The target is a DUF3846 domain-containing protein from Actinomycetes.

Target sequence: MANAILITPTGDVTEEQVNGLEDFQQHVGGYVEALSSDDGDHTIWLNEEGKIAGLPVNSKGHRIVHELTILAPDDVIVGPVLITGDLADDGETYLPPTKALRERLGLDD

Starting nanobody, numbered sequentially along the chain: QLQLVESGGGLVQAGGSMRLSCAASRNIKGYIVGWHRQAPGKQRELVAKIWKTSTDYADSVKGRFTISRDNTKNTVYLQMNSLKVEDTAVYYCAAGLLFVEHEYWGQGTQVTVSS

All structures and binding outcomes here are computed predictions, not measurements.

## Mutant 1

What does p.Arg26Leu/p.Lys52Glu/p.Ser54Phe do to the starting design? The predicted effect is negative, and no reliable pose emerges. Binder Arg26 and Lys52 normally form salt bridges, the first with target Asp38 and the second with Asp86 and Asp89, while binder Ser54 only grazes Asp89. A glutamate facing those aspartates probably meets repulsion, though the three effects cannot be separated.

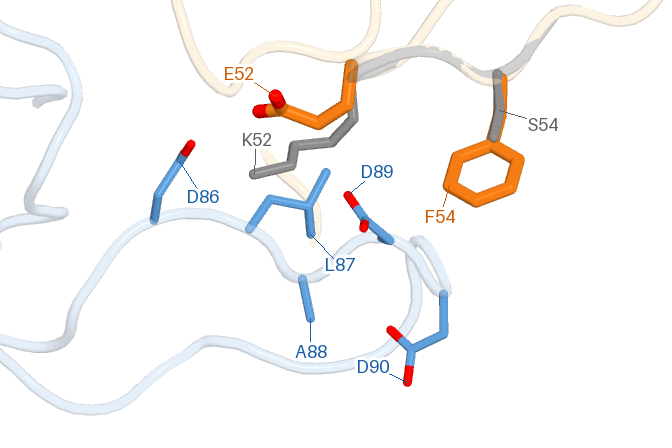
Substitutions p.Lys52Glu/p.Ser54Phe are laid onto the earlier pose near target Asp86 and Asp89, with old side chains gray, new ones orange and target residues blue. Throughout, dashed lines are the polar contacts of just the one model drawn; some don't hold up in repeat predictions, and the text doesn't count them.

## Mutant 2

How does the charge reversal p.Glu101Arg in CDR3 fare? It ranks better and becomes the best design so far. The binder's glutamate has no lasting partner, whereas arginine rests against target Tyr31 and forms a salt bridge with target Glu48. A positive charge seems to suit this acidic spot.

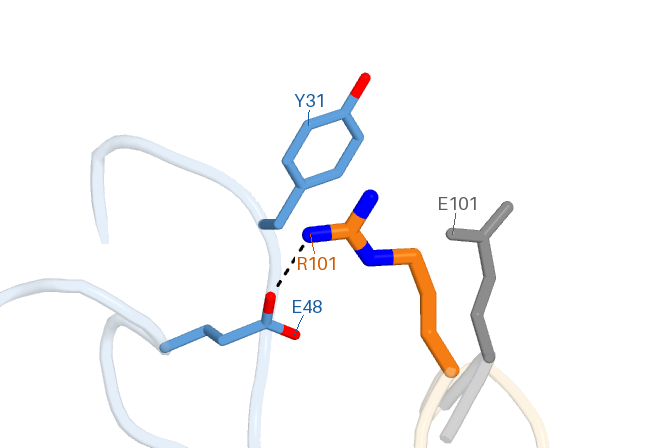
Substitution p.Glu101Arg is shown beside target Tyr31 and Glu48.

## Mutant 3

What about p.Tyr31Phe/p.Trp51Leu, in CDR1 and CDR2? The pair is predicted to improve binding and is carried forward. Binder residue 31 still touches target Ser36, and residue 51 still meets target Leu87 and Gly91. Binder Leu98 actually loses its contact with Leu87 and a backbone hydrogen bond to target Tyr94, so the contacts do not explain the gain.

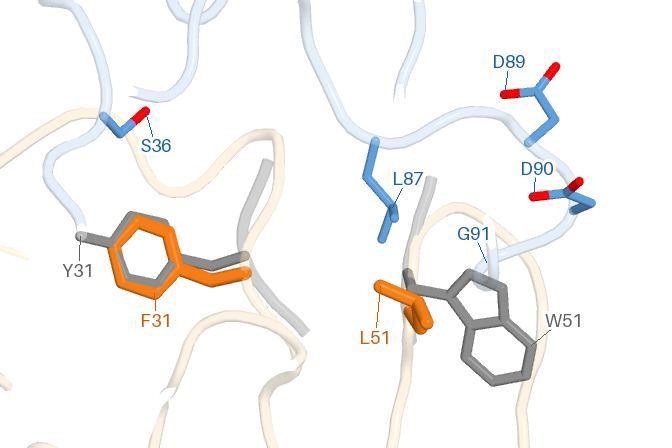
Substitutions p.Tyr31Phe/p.Trp51Leu appear with target Ser36, Leu87 and Gly91.

## Mutant 4

What happens when CDR3 takes p.Leu98Glu/p.Phe99Tyr/p.Arg101Glu? The mutant ranks far worse and cannot be placed with confidence. It gives up the arginine that pairs with target Glu48, puts an acid where leucine touches target Glu92 and Tyr94, and adds a hydroxyl to ring 99. Charge repulsion is a plausible cause.

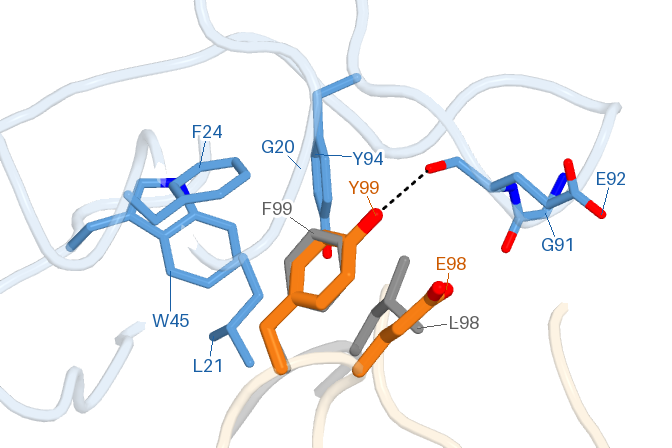
Substitutions p.Leu98Glu/p.Phe99Tyr are drawn with target Phe24, Trp45, Glu92 and Tyr94.

## Mutant 5

Does p.Leu97Met in CDR3 make a difference? The predicted effect is neutral, so leucine stays. Methionine keeps the contact with target Ala34 and also reaches Thr43, but binder Phe31 loses target Ser36. The gain and loss may cancel.

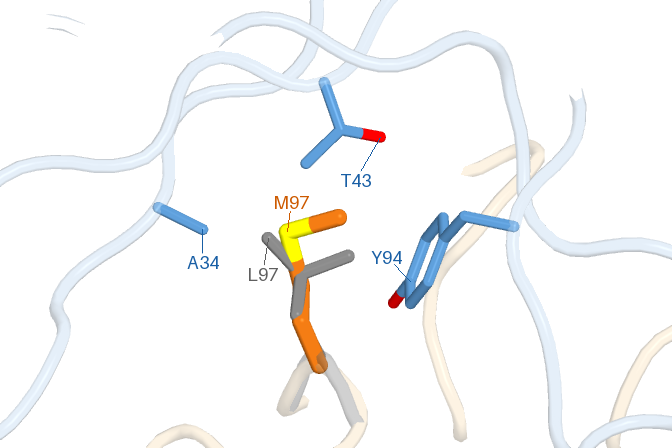
Substitution p.Leu97Met is shown with target Ala34, Thr43 and Tyr94.

## Mutant 6

Where does p.Phe31His/p.Lys52Val land? It ranks worse. Histidine only brushes target Ser36, where phenylalanine makes a steady contact. Valine touches target Leu87 and Asp89 but lacks lysine's salt bridge to Asp86 and hydrogen bond to the Leu87 backbone. Binder Lys29 switches from target Asp41 to Asp86, apparently without making up the loss.

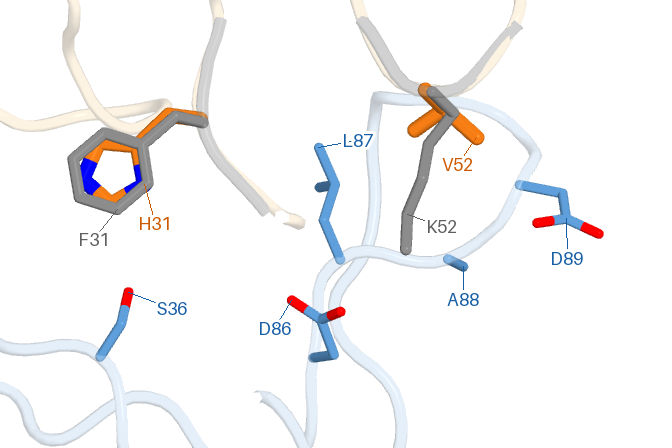
Substitutions p.Phe31His/p.Lys52Val appear with target Ser36, Asp86, Leu87 and Asp89.

## Mutant 7

What comes of p.Arg26Leu/p.Gly30Lys/p.Leu51Val? It is predicted to boost binding and becomes the best design so far. Where glycine makes little contact, binder Lys30 forms a salt bridge with target Asp86 and a hydrogen bond to the Gly40 backbone.

These bonds may help offset several losses. Binder residue 26 lets go of target Ser36, Asp38 and Thr69, binder Val51 keeps only target Gly91, and binder Lys29 loses its bridge to target Asp41.

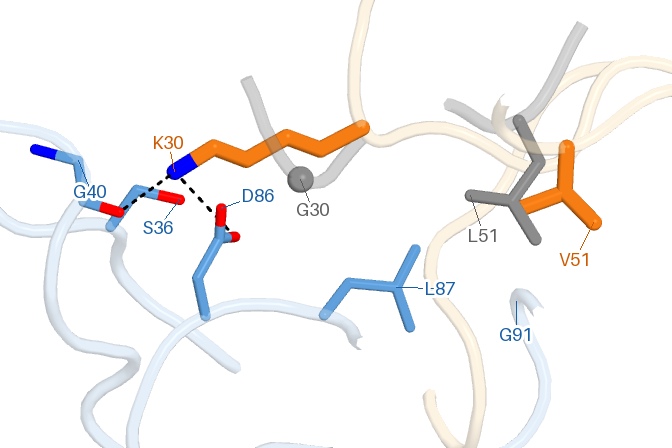
Substitutions p.Gly30Lys/p.Leu51Val are drawn with target Gly40, Asp86, Leu87 and Gly91.

## Mutant 8

How does p.Lys30Gly/p.Val51Leu/p.Leu98Arg compare? The predicted effect is strongly negative. Binder Lys30's bonds disappear, while Leu51 regains target Leu87. Binder Arg98 hydrogen-bonds to the backbone of target Glu92 but loses leucine's packing against Leu87 and Tyr94. Since the other two substitutions restore residues of an earlier best design, arginine is the likeliest cause.

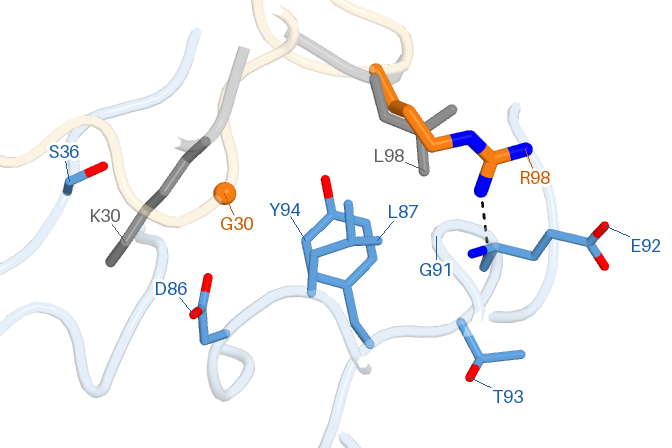
Substitutions p.Lys30Gly/p.Leu98Arg are shown with target Asp86, Leu87, Glu92 and Tyr94.

## Mutant 9

What is the effect of p.Lys52Ala/p.Val100Tyr/p.Arg101Trp? It is predicted to impair binding severely, leaving no trustworthy pose. The binder loses the charges that pair with target Asp86 and Asp89 on one side and Glu48 and Glu49 on the other. Tyrosine may also crowd the target strand that valine only skims.

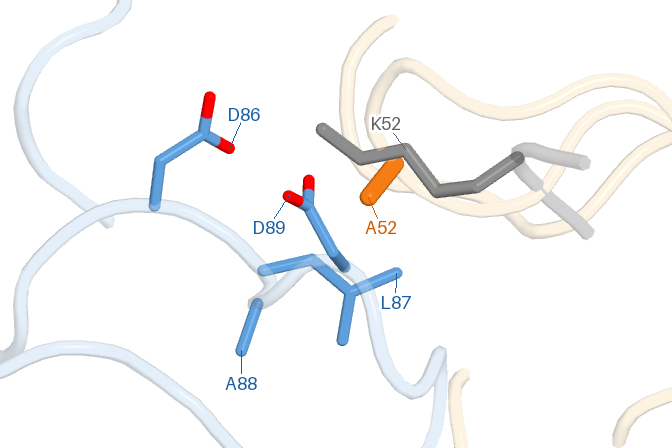
Substitution p.Lys52Ala appears with target Asp86, Leu87, Ala88 and Asp89.

## Mutant 10

What if p.Leu97Tyr/p.Phe99Leu moves the aromatic ring along CDR3? The mutant ranks far worse. Binder Tyr97 gains hydrogen bonds to target Ser36. Binder Leu99 still touches target Leu21, Phe24 and Trp45 but misses Gly20 and Tyr94, and it may fill this hydrophobic pocket less well than a ring.

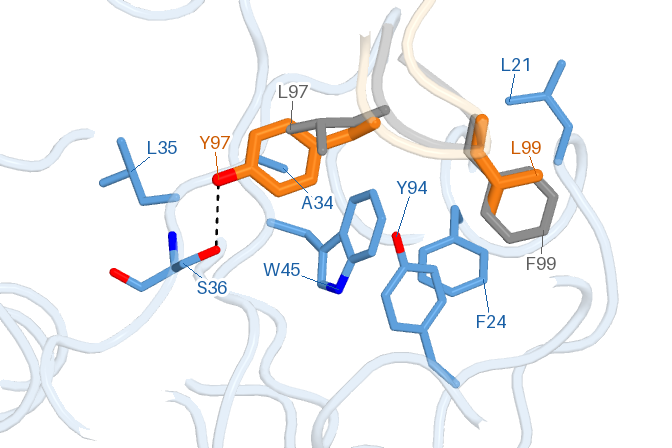
Substitutions p.Leu97Tyr/p.Phe99Leu are drawn with target Leu21, Phe24, Ser36 and Trp45.

## Mutant 11

How do the conservative swaps p.Val51Leu/p.Lys52Arg/p.Phe99Tyr fare? Together they are predicted to diminish binding sharply. Binder Tyr99 keeps all of phenylalanine's partners, and Leu51 adds target Leu87. Binder Arg52 holds the salt bridge to target Asp86 but drops the one to Asp89. Such modest contact changes do not explain so large a fall.

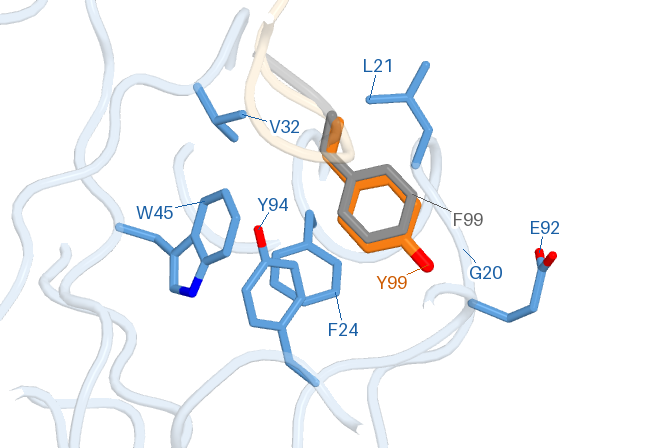
Substitution p.Phe99Tyr is shown among target Leu21, Phe24, Trp45 and Tyr94.

## Mutant 12

And p.Leu98Phe/p.Phe99Ile/p.Arg101Lys? It ranks far worse, and its placement is uncertain. The binder brings more bulk toward target Glu92 and Tyr94, loses its ring beside target Phe24 and Trp45, and offers target Glu48 a shorter cation. Shape seems to matter even when charge and hydrophobic character are preserved.

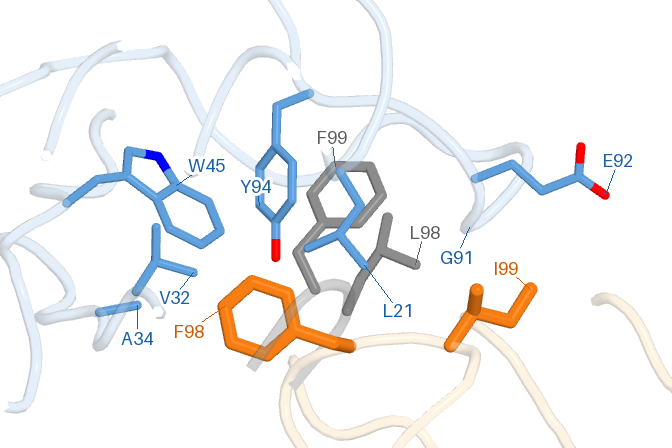
Substitutions p.Leu98Phe/p.Phe99Ile are laid onto the earlier pose near target Trp45, Glu92 and Tyr94.

## Mutant 13

What follows from p.Lys30His/p.Val51Phe/p.Phe99Asp? The predicted effect is strongly negative, with no convincing pose. The lysine paired with target Asp86 is gone, and a large ring replaces valine beside target Gly91. Burying aspartate among target Leu21, Phe24 and Trp45 is probably especially costly, since a charge must shed water to enter.

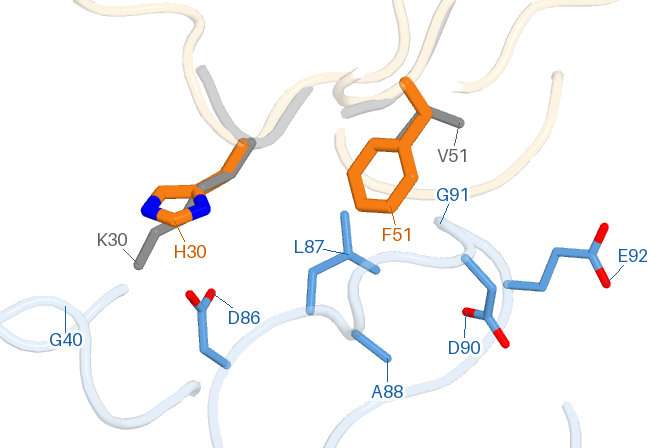
Substitutions p.Lys30His/p.Val51Phe are laid onto the earlier pose near target Gly40, Asp86 and Gly91.

## Mutant 14

Where does p.Lys30Gly/p.Phe99Tyr/p.Val100Ser land? It ranks better and becomes the best design so far. Unlike the loosely placed valine, binder Ser100 sits against target Ala34 and hydrogen-bonds to its backbone. Binder Tyr99 stays in the pocket but loses target Tyr94, and Gly30 gives up lysine's bonds.

The pose also shifts, bringing binder Asn27 against target Asp39 and Gly40. A small hydroxyl side chain plausibly suits the strand's backbone, but serine cannot be credited alone.

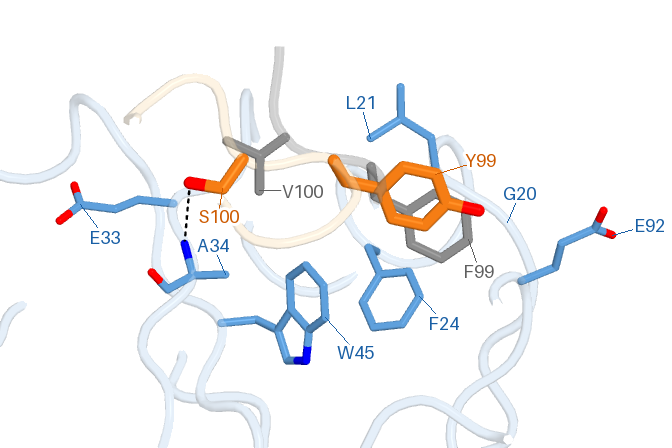
Substitutions p.Phe99Tyr/p.Val100Ser appear with target Leu21, Phe24, Ala34 and Trp45.

## Mutant 15

What does p.Val51Ile/p.Leu97Asn do? It is predicted to impair binding greatly. Isoleucine, like valine, hardly reaches target Leu87 and Gly91. Binder Leu97 lies along target Ala34, Leu35 and Ser36, whereas asparagine touches Ala34 and Trp45. Losing hydrophobic cover over that strand is the likelier explanation.

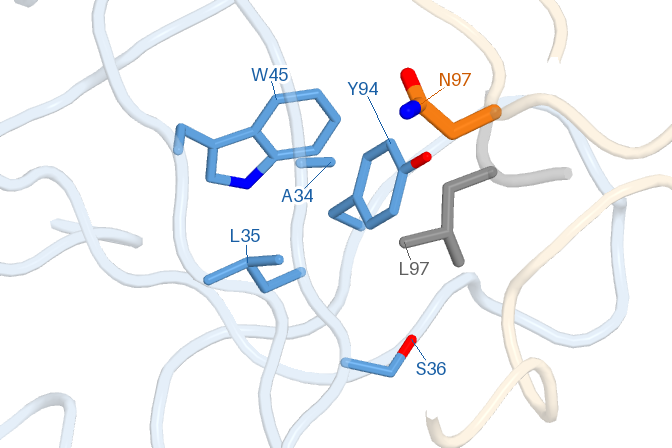
Substitution p.Leu97Asn is drawn with target Ala34, Leu35, Ser36 and Trp45.

## Mutant 16

How about p.Lys52Arg/p.Ser54Gly/p.Leu98Glu? The mutant ranks far worse and yields no dependable pose. Binder Ser54 has no stable contact to lose, but Lys52 holds the target loop from Asp86 to Asp89, where arginine may fit differently. Glutamate at 98 again replaces leucine beside target Glu92, probably causing repulsion.

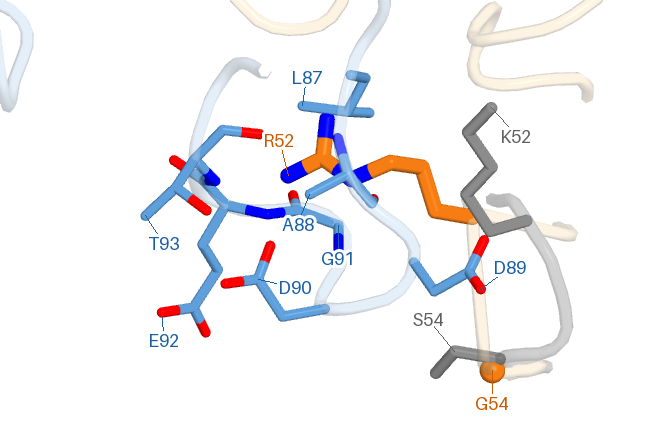
Substitutions p.Lys52Arg/p.Ser54Gly are laid onto the earlier pose near target Leu87, Ala88 and Asp89.

## Mutant 17

What happens with p.Asn27Asp/p.Tyr99His/p.Ser100Gln? It is predicted to diminish binding steeply, and the complex cannot be modelled confidently. Aspartate puts a negative charge where asparagine bonds to the backbone of target Asp39. Histidine offers the pocket a smaller, more polar ring, and glutamine may be too long to copy serine's bond to target Ala34. Any of these could contribute.

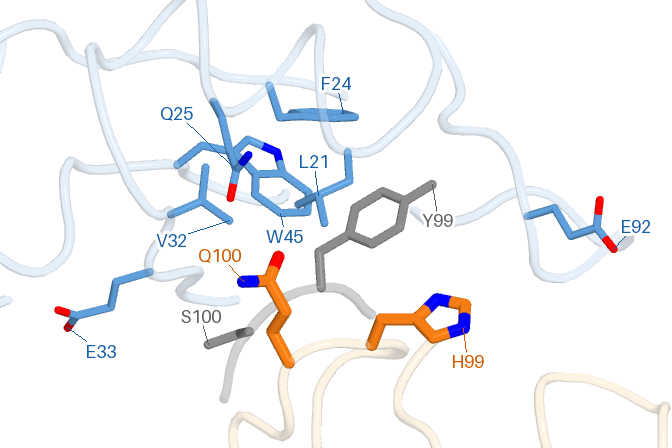
Substitutions p.Tyr99His/p.Ser100Gln are laid onto the earlier pose near target Phe24, Glu33 and Trp45.

## Mutant 18

What does p.Val51Leu do by itself? It ranks about the same, so valine stays. Leucine makes firmer contact with target Leu87, but binder Lys52 loses target Ala88 and binder Leu98 loses target Glu92, which looks like an even trade.

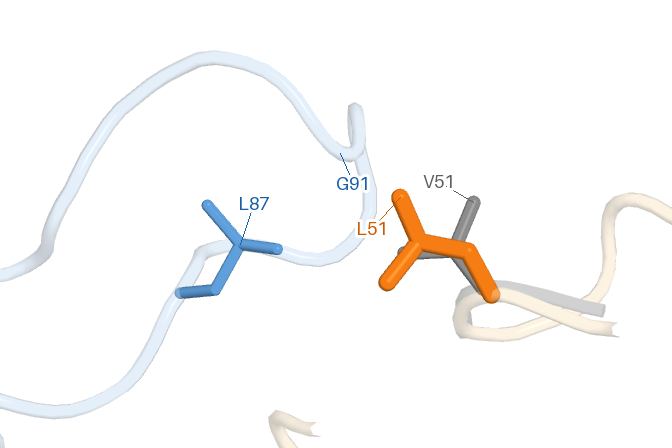
Substitution p.Val51Leu is shown beside target Leu87 and Gly91.

## The best design overall

Mutant 14 ranks best, and far better than the start, with moderate confidence in its predicted interface. Relative to the start, it carries p.Arg26Leu/p.Tyr31Phe/p.Trp51Val/p.Phe99Tyr/p.Val100Ser/p.Glu101Arg.

Final sequence: QLQLVESGGGLVQAGGSMRLSCAASLNIKGFIVGWHRQAPGKQRELVAKIVKTSTDYADSVKGRFTISRDNTKNTVYLQMNSLKVEDTAVYYCAAGLLYSRHEYWGQGTQVTVSS

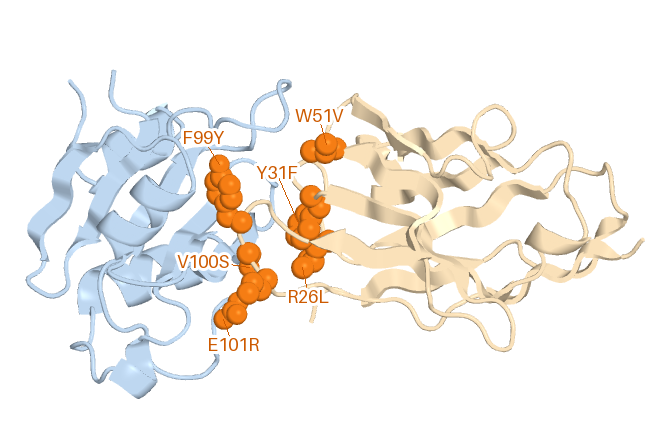
The whole final complex shows the target in pale blue and the binder in pale orange, with side chains that differ from the start as orange spheres.

## What this target wants

The predictions favor a hydrophobic CDR3 core flanked by positive charges. On the binder, that means leucine or methionine at 97 against target Ala34, leucine at 98 beside target Tyr94, and phenylalanine or tyrosine at 99 among target Leu21, Phe24 and Trp45. Tyrosine comes out ahead only alongside binder Gly30 and Ser100, the latter bonding to the target backbone.

Around this core, binder Lys29, Lys52 and Arg101 pair with target Asp41, Asp86 and Glu48, respectively. Of these, only Arg101 is supported by a single substitution. Binder position 51 accepts valine or leucine, and the best design does without salt bridges from 26 and 30.

The predictions disfavor mutants that bring acids toward this acidic surface, replace binder Lys52 or Leu98, put asparagine at 97, or remove the six-membered ring at 99. Those warnings come from combined substitutions, so each one's share remains an inference.